# Fitting a minibinder to a helical site on an actinomycete secreted protein

This site, on a secreted protein from Actinomycetes, posed a problem of mixed chemistry. Its helices displayed aromatic and aliphatic groups among charged ones, so the 67-residue minibinder had to cover greasy surface without stranding charges away from water. The structures and outcomes described here were all computed, and none came from measurement.

Target sequence: MDWSTLASTATGGLIGVVSTLTAEWVRSRRDRASADHADRRRLYGEYLAALSRTRSQLRATARDTEAPAGDRSARALSAFHDGGAYELRYQVAVTAPDDVVEASTAAFRTLRDMRDLLQAGAVRTDPAYARLRDRWEDAFAELRARMRRDLGRE

Starting binder: MEEAYLRFLEENQEDFLAFAEKYQDYSEEKQSALMESFAEELIIRKLGLDDPEIIKEMTEFFKRRFI

A model of the two together, with the target as the first chain:
Amino acid sequence: MDWSTLASTATGGLIGVVSTLTAEWVRSRRDRASADHADRRRLYGEYLAALSRTRSQLRATARDTEAPAGDRSARALSAFHDGGAYELRYQVAVTAPDDVVEASTAAFRTLRDMRDLLQAGAVRTDPAYARLRDRWEDAFAELRARMRRDLGRE
Amino acid sequence: MEEAYLRFLEENQEDFLAFAEKYQDYSEEKQSALMESFAEELIIRKLGLDDPEIIKEMTEFFKRRFI
Repeated sequence: MDWSTLASTATGGLIGVVSTLTAEWVRSRRDRASADHADRRRLYGEYLAALSRTRSQLRATARDTEAPAGDRSARALSAFHDGGAYELRYQVAVTAPDDVVEASTAAFRTLRDMRDLLQAGAVRTDPAYARLRDRWEDAFAELRARMRRDLGRE
Repeated sequence: MEEAYLRFLEENQEDFLAFAEKYQDYSEEKQSALMESFAEELIIRKLGLDDPEIIKEMTEFFKRRFI
């Protein structure tokens, strides 16, 4: 397929290129609707588990106030690597409806903010960390609620 | 529009996953800056497109969704 043909369209022609790609995409999604529901249920479960693993490790890091700052920083980074949430977030962003993607972004960014704060030396009792903990609890609950609604609509 | 951008992401998901794996330890600000260079190169290479306004719109969509 010649992608240069798609690039030849001017400003108004962008709509034509977008419409063609959109039409193919819509047809493909309809053909996969039933399989996509089962795949999305599995993806949501894996993603929630990955976020929970990262949160658990960040919680443990925050509680260990006696560890050297370098050790705490390395543990915060390892929480994301060990949890595996980055790849699963990408898959959610590609396959889930916009309201689920919004909630996913909020939850993931809250954990990343916790990581960054712990890397900067914060401890569990710091008010900034406590605010992120509260944000996380709300964001994670909202993500779960939106995932349930998405799965229940099909 | 955004449905077409999602199609591009689906077709090139390995490149975006490689970006995430390479830069996941960087700050949000650094990842955003790196996404701009990455997306421009990828869009030009995959689509032959070099309209700066379209590249910018696609890149902002990618940043909003993945950074």

Each mutant was made from, and compared with, the best binder up to that point, called the working design.

## Outlying positions and the surface around target Tyr90

The first mutant put tyrosine in place of Glu3 in binder helix 1 and leucine in place of Ile54 in helix 3. Neither original residue had a steady target contact. In this variant, predicted binding was weaker than in the starting design. No reliable pose emerged, so the contacts could not explain the loss, and neither replacement could be singled out.

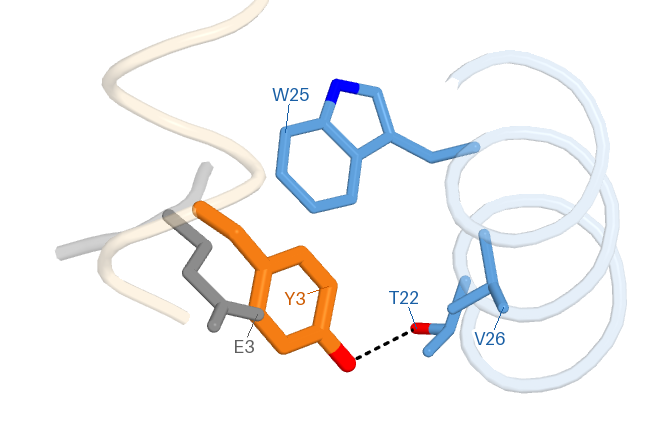
Tyrosine in place of Glu3, with the old side chain gray, the new one orange, and target Thr22, Trp25 and Val26 blue. In every panel, a dashed line is a polar contact in that particular model; some don't hold up in repeat predictions, and the text doesn't count them.

Binder Phe66, in helix 3, lay against target Tyr90 and hydrogen-bonded through its backbone to target Arg89. Proline in place of Phe66 was expected to weaken binding. The complex could not be modelled with confidence. Proline lacks an amide hydrogen and restricts the backbone, so it may have distorted the end of the helix.

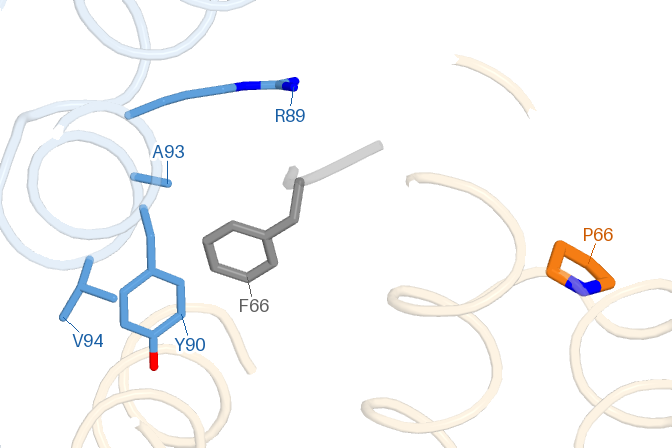
Proline in place of Phe66, laid onto the earlier pose beside target Arg89, Tyr90, Ala93 and Val94.

Phenylalanine in place of Leu17 changed a helix 1 residue that touched target Glu87 and Tyr90. Carrying it, the binder was impaired in predicted binding. Its placement became uncertain, perhaps because a rigid ring fitted poorly where the smaller leucine had sat.

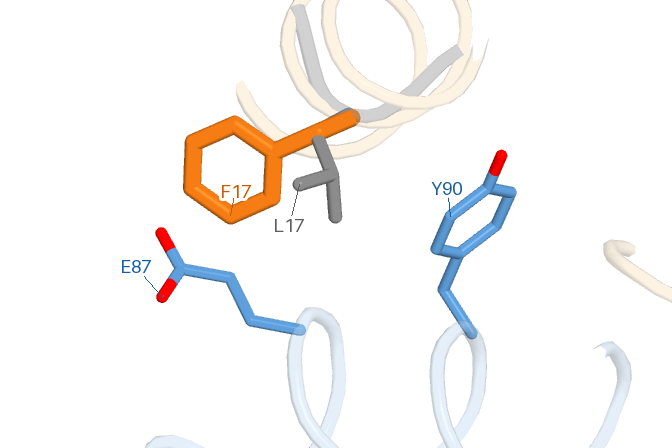
Phenylalanine in place of Leu17, overlaid on the earlier pose with target Glu87 and Tyr90.

Leucine in place of Phe66 again removed the binder ring lying against target Tyr90. Given this replacement, computed binding rose sharply, and the mutant became the working design. Leucine kept both the Tyr90 contact and the backbone bond to target Arg89. The partners alone therefore did not explain the gain, though a smaller aliphatic group may have let the helix seat more comfortably.

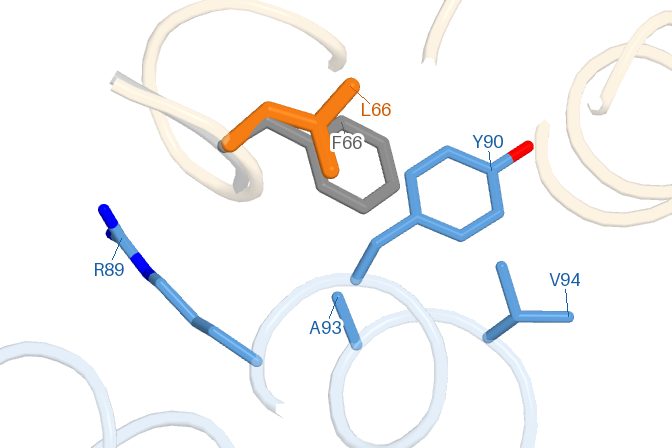
Leucine in place of Phe66, with target Arg89, Tyr90, Ala93 and Val94.

The next mutant combined arginine in place of Glu10, which touched target Val94 from helix 1, with valine in place of Leu66, which touched target Tyr90. In this variant, the modelled association was stronger than in the working design, and both replacements were carried forward. Arg10 still touched Val94 and added a hydrogen bond to its backbone. Val66 stayed on Tyr90 but lacked the bond to target Arg89, while binder Leu9 gained packing against Tyr90. The benefit could have come from either replacement or both.

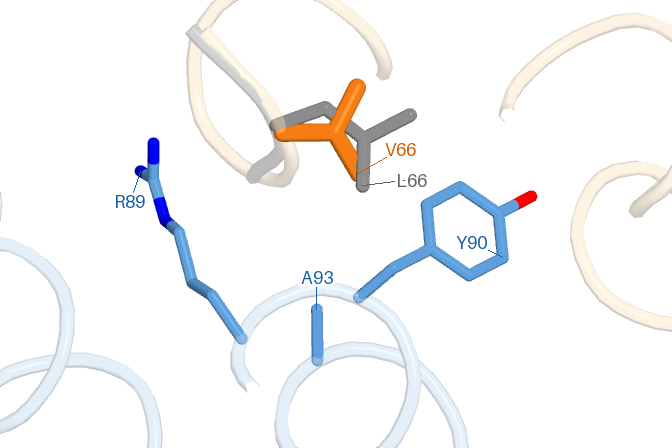
Valine in place of Leu66, with target Arg89, Tyr90 and Ala93.

Farther along helix 1, binder Ala20 rested against target Tyr86. Leucine in place of Ala20 was expected to improve binding greatly, and it joined the working design. Leu20 contacted target Tyr90 instead, probably covering ring surface beyond the reach of a methyl group. Elsewhere, binder Val66 gained the backbone bond to target Arg89, and binder Leu9 lost contact with target Val94.

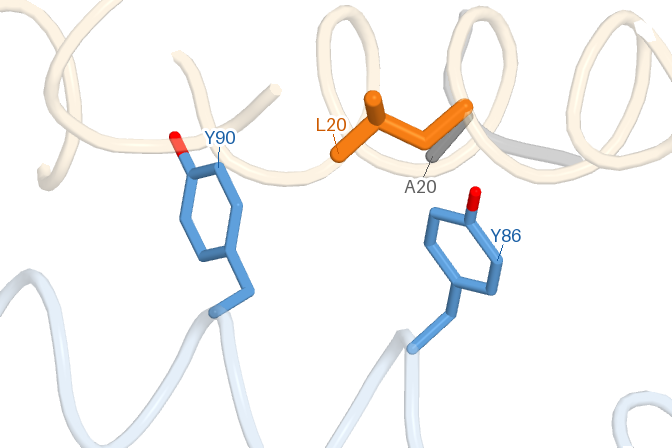
Leucine in place of Ala20, with target Tyr86 and Tyr90.

Lysine in place of Arg10 kept the positive charge at a position that touched target Val94 and bonded to its backbone. Carrying lysine, the binder was essentially unchanged in predicted binding, so arginine stayed. Lys10 retained the packing without the hydrogen bond, and binder Leu9 touched Val94 again. That bond thus seemed dispensable, or at least easily compensated.

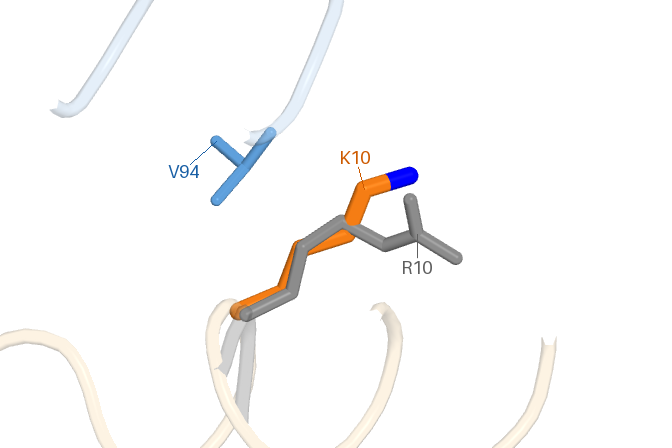
Lysine in place of Arg10, beside target Val94.

## The binder's loop and the flanks of target Tyr86 and Tyr90

In the loop after helix 1, one mutant put tyrosine in place of Asp25 and tryptophan in place of Tyr26. Asp25 had touched target Leu77 and hydrogen-bonded to His81, while Tyr26 made a backbone bond to target Arg115. Given the pair, predicted binding dropped steeply, and no dependable pose was found. Added bulk or the loss of the His81 bond might have unsettled the loop, but the effects could not be separated.

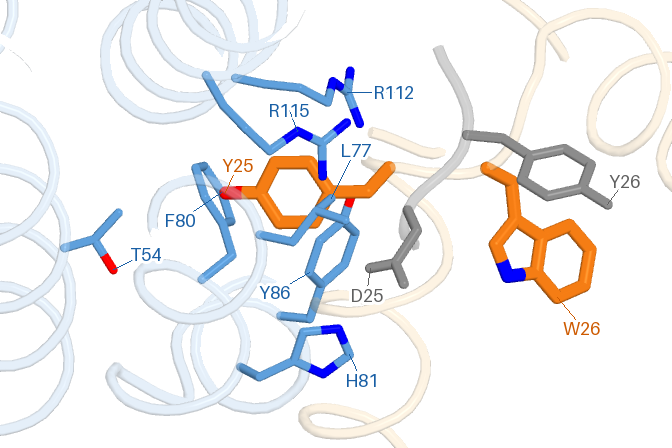
Tyrosine in place of Asp25 and tryptophan in place of Tyr26, laid onto the earlier pose with target residues including Leu77, His81 and Arg115.

Tryptophan in place of Val66 altered the binder residue that met target Tyr90 and Arg89. In this variant, computed binding was far weaker than in the working design, and the arrangement of the complex was unresolved. Together with leucine's advantage over phenylalanine, this suggested limited room for aromatic side chains here.

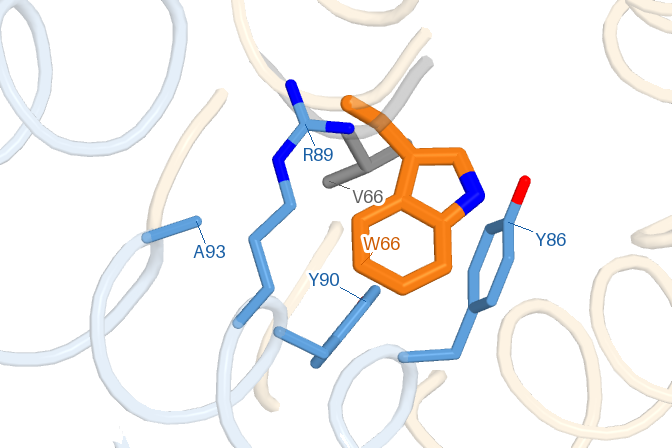
Tryptophan in place of Val66, overlaid on the earlier pose with target Tyr86, Arg89, Tyr90 and Ala93.

Binder Leu20 also leaned on target Tyr90. Methionine in place of Leu20 was expected to weaken binding. Met20 still reached Tyr90, while binder Leu9 gained contact with target Val94 and binder Glu28 lost its packing against target Arg109. Hydrophobicity alone was apparently not enough: branched leucine may have matched the ring better, with less flexibility to give up on binding.

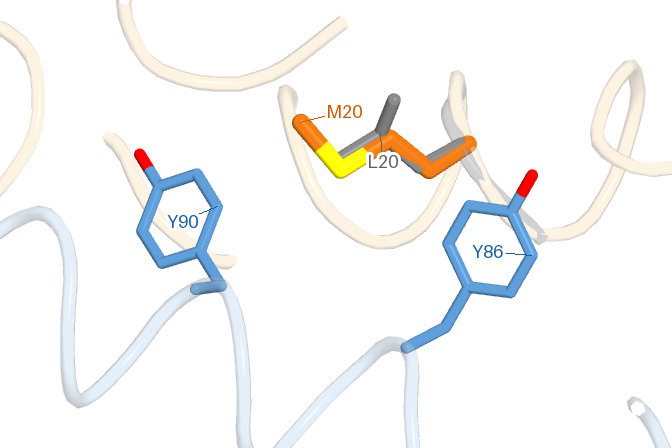
Methionine in place of Leu20, with target Tyr86 and Tyr90.

## The target's arginines

Proline in place of Ile67 changed the binder's C-terminal residue, whose backbone bonded to target Arg89 and Arg112. Carrying proline, the binder was severely impaired in predicted binding and could not be placed reliably. Arginines donate hydrogen bonds to suitably oriented oxygens, and the proline ring may have turned the terminus away from them.

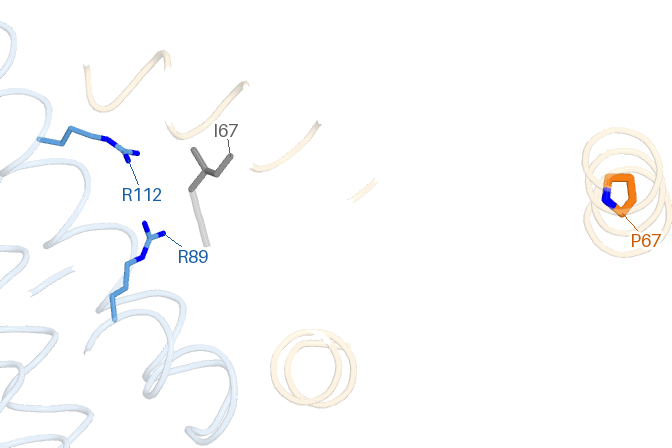
Proline in place of Ile67, laid onto the earlier pose with target Arg89 and Arg112.

In helix 2, binder Glu28 lay against target Arg109 and Arg112 and formed salt bridges with both, but also sat near the like charge of target Asp113. With tyrosine in place of Glu28, modelled binding stayed about level, and glutamate was retained. Tyr28 touched both arginines without the salt bridges. Relief from repulsion by Asp113 may have offset the lost attraction.

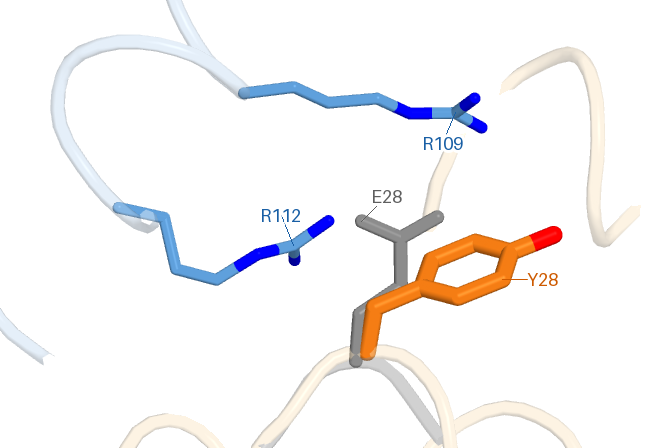
Tyrosine in place of Glu28, with target Arg109 and Arg112.

Glutamate in place of Arg64 reversed a charge in binder helix 3, where the old residue made a backbone bond to target Arg109. In this variant, predicted binding was about as strong as in the working design, which kept Arg64. Glu64 preserved the bond and added a salt bridge to Arg109, and binder Leu9 touched target Val94. The new ion pair perhaps only repaid the cost of taking its charges partly out of water.

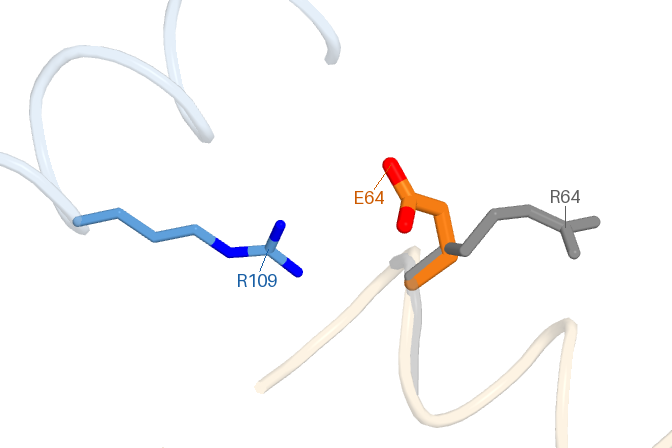
Glutamate in place of Arg64, beside target Arg109.

## Around target His81, Tyr86 and Arg112

Another loop mutant had aspartate in place of Gln24 and glutamine in place of Asp25. Gln24 had touched target His81 and Tyr86 and made a backbone bond to Arg115, while Asp25 engaged target Leu77 and His81. The pair was expected to weaken binding greatly. The pose shifted, and neither new residue held a steady contact. Binder Leu6 also lost its packing with target Val94, Tyr26 its bond to target Arg115, and Glu28 its packing with target Arg112. The loop therefore seemed to help position the whole binder, although neither replacement could be blamed alone.

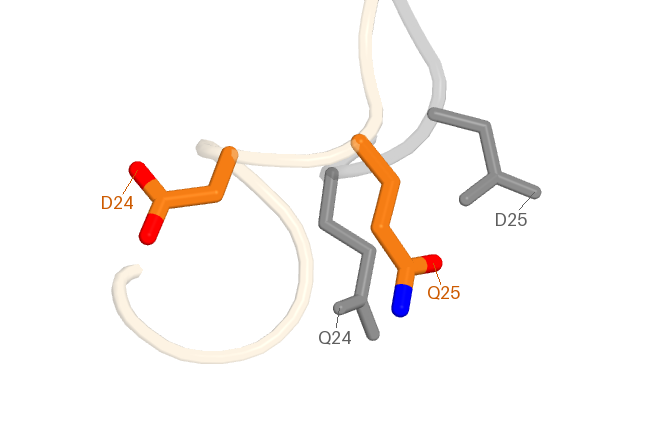
Aspartate in place of Gln24 and glutamine in place of Asp25, with the old binder laid onto the new pose and no target residue near enough to draw.

Tryptophan in place of Gln31 removed a helix 2 amide at a position that hydrogen-bonded to target Tyr86. Carrying it, the binder was heavily impaired in computed binding. No trustworthy pose remained, plausibly because the large indole could neither fit the space nor reproduce the bond.

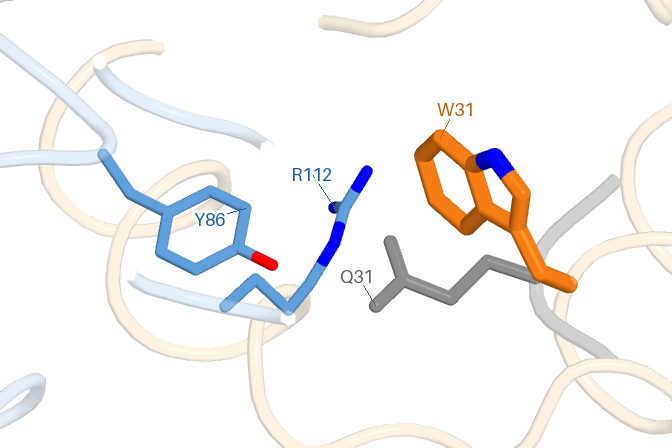
Tryptophan in place of Gln31, overlaid on the earlier pose with target Tyr86 and Arg112.

Methionine in place of Gln24 changed the loop side chain resting on target His81 and Tyr86. Given this replacement, predicted binding stayed roughly level, and glutamine remained. Met24 kept those contacts and the backbone bond to target Arg115, adding packing against target Phe80 and a backbone bond to Tyr86. A flexible chain of similar length apparently served as well as the amide.

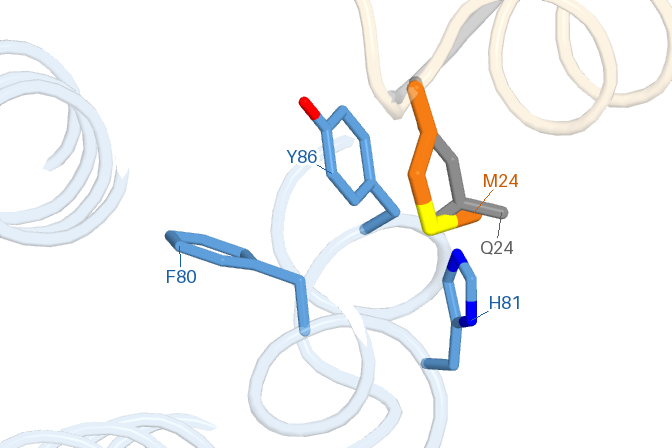
Methionine in place of Gln24, with target Phe80, His81 and Tyr86.

Glutamine in place of Glu28 neutralized the binder's salt-bridge partner for target Arg109 and Arg112. In this variant, modelled binding was about as strong as in the working design, so it was not adopted. Gln28 lay against both arginines and hydrogen-bonded to Arg112, while binder Leu9 picked up target Val94. As with tyrosine, the result suggested that a negative charge here brought little net benefit.

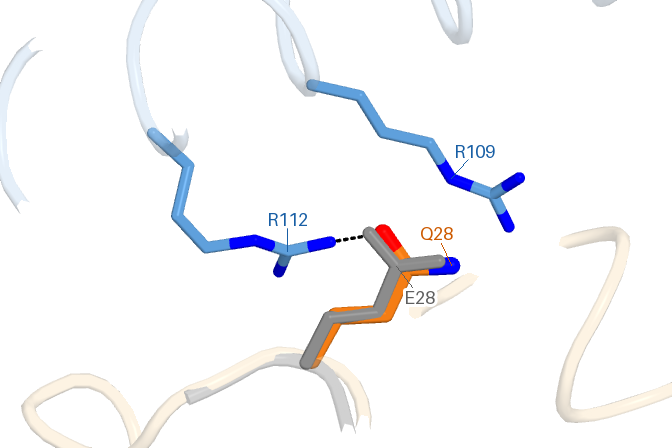
Glutamine in place of Glu28, with target Arg109 and Arg112.

Binder Gln24 still met target His81, Tyr86 and Arg115 in the working design. Phenylalanine in place of Gln24 was expected to weaken binding substantially. The binder took a different pose, with Phe24 against target Tyr86, Arg89, Tyr90 and Phe108 and its backbone bonded to Arg112. Since methionine had been tolerated, the ring's shape was a likelier cause than its hydrophobicity.

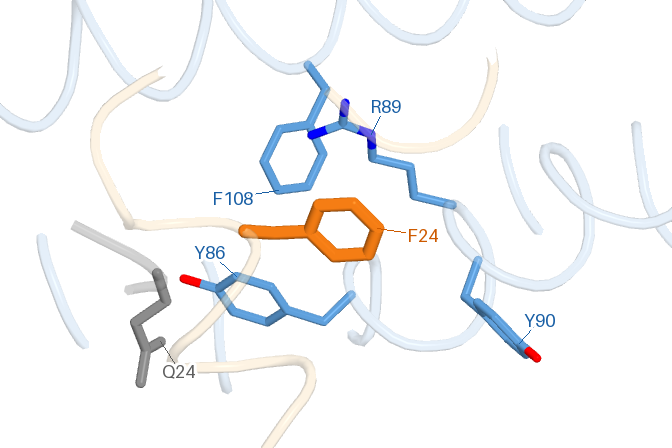
Phenylalanine in place of Gln24, with the old binder laid onto the new pose beside target Tyr86, Arg89, Tyr90 and Phe108.

## The whole interface

The best design carried arginine in place of Glu10, leucine in place of Ala20 and valine in place of Phe66. It was predicted to bind far better than the start, with a confidently modelled interface.

Final binder: MEEAYLRFLRENQEDFLAFLEKYQDYSEEKQSALMESFAEELIIRKLGLDDPEIIKEMTEFFKRRVI

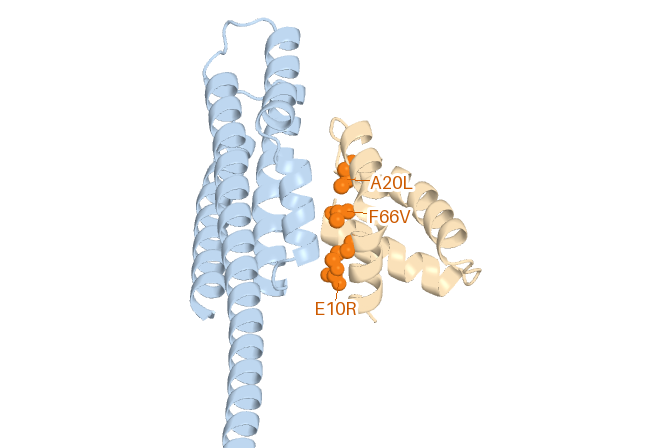
The final complex, with the target pale blue, the binder pale orange and the side chains that differ from the start as orange spheres.

The predictions favored a close, largely hydrophobic fit around target Tyr90, supplied by binder Leu9, Gln13, Phe16, Leu17, Leu20 and Val66. Leucine was preferred at positions 17 and 20, and a compact aliphatic residue at 66. Beside target Val94, arginine and lysine served about equally at binder position 10.

Toward target His81 and Tyr86, they favored a slender, flexible glutamine or methionine at binder position 24, with Asp25, Tyr26 and Gln31 left in place. The binder's C-terminal backbone engaged target Arg89, Arg109 and Arg112, and its Arg65 paired with target Asp98, whereas charge at binder positions 28 and 64 made little difference. The replacements to avoid, by these predictions, were proline at 66 or 67 and bulky aromatic rings at 17, 24, 31 or 66.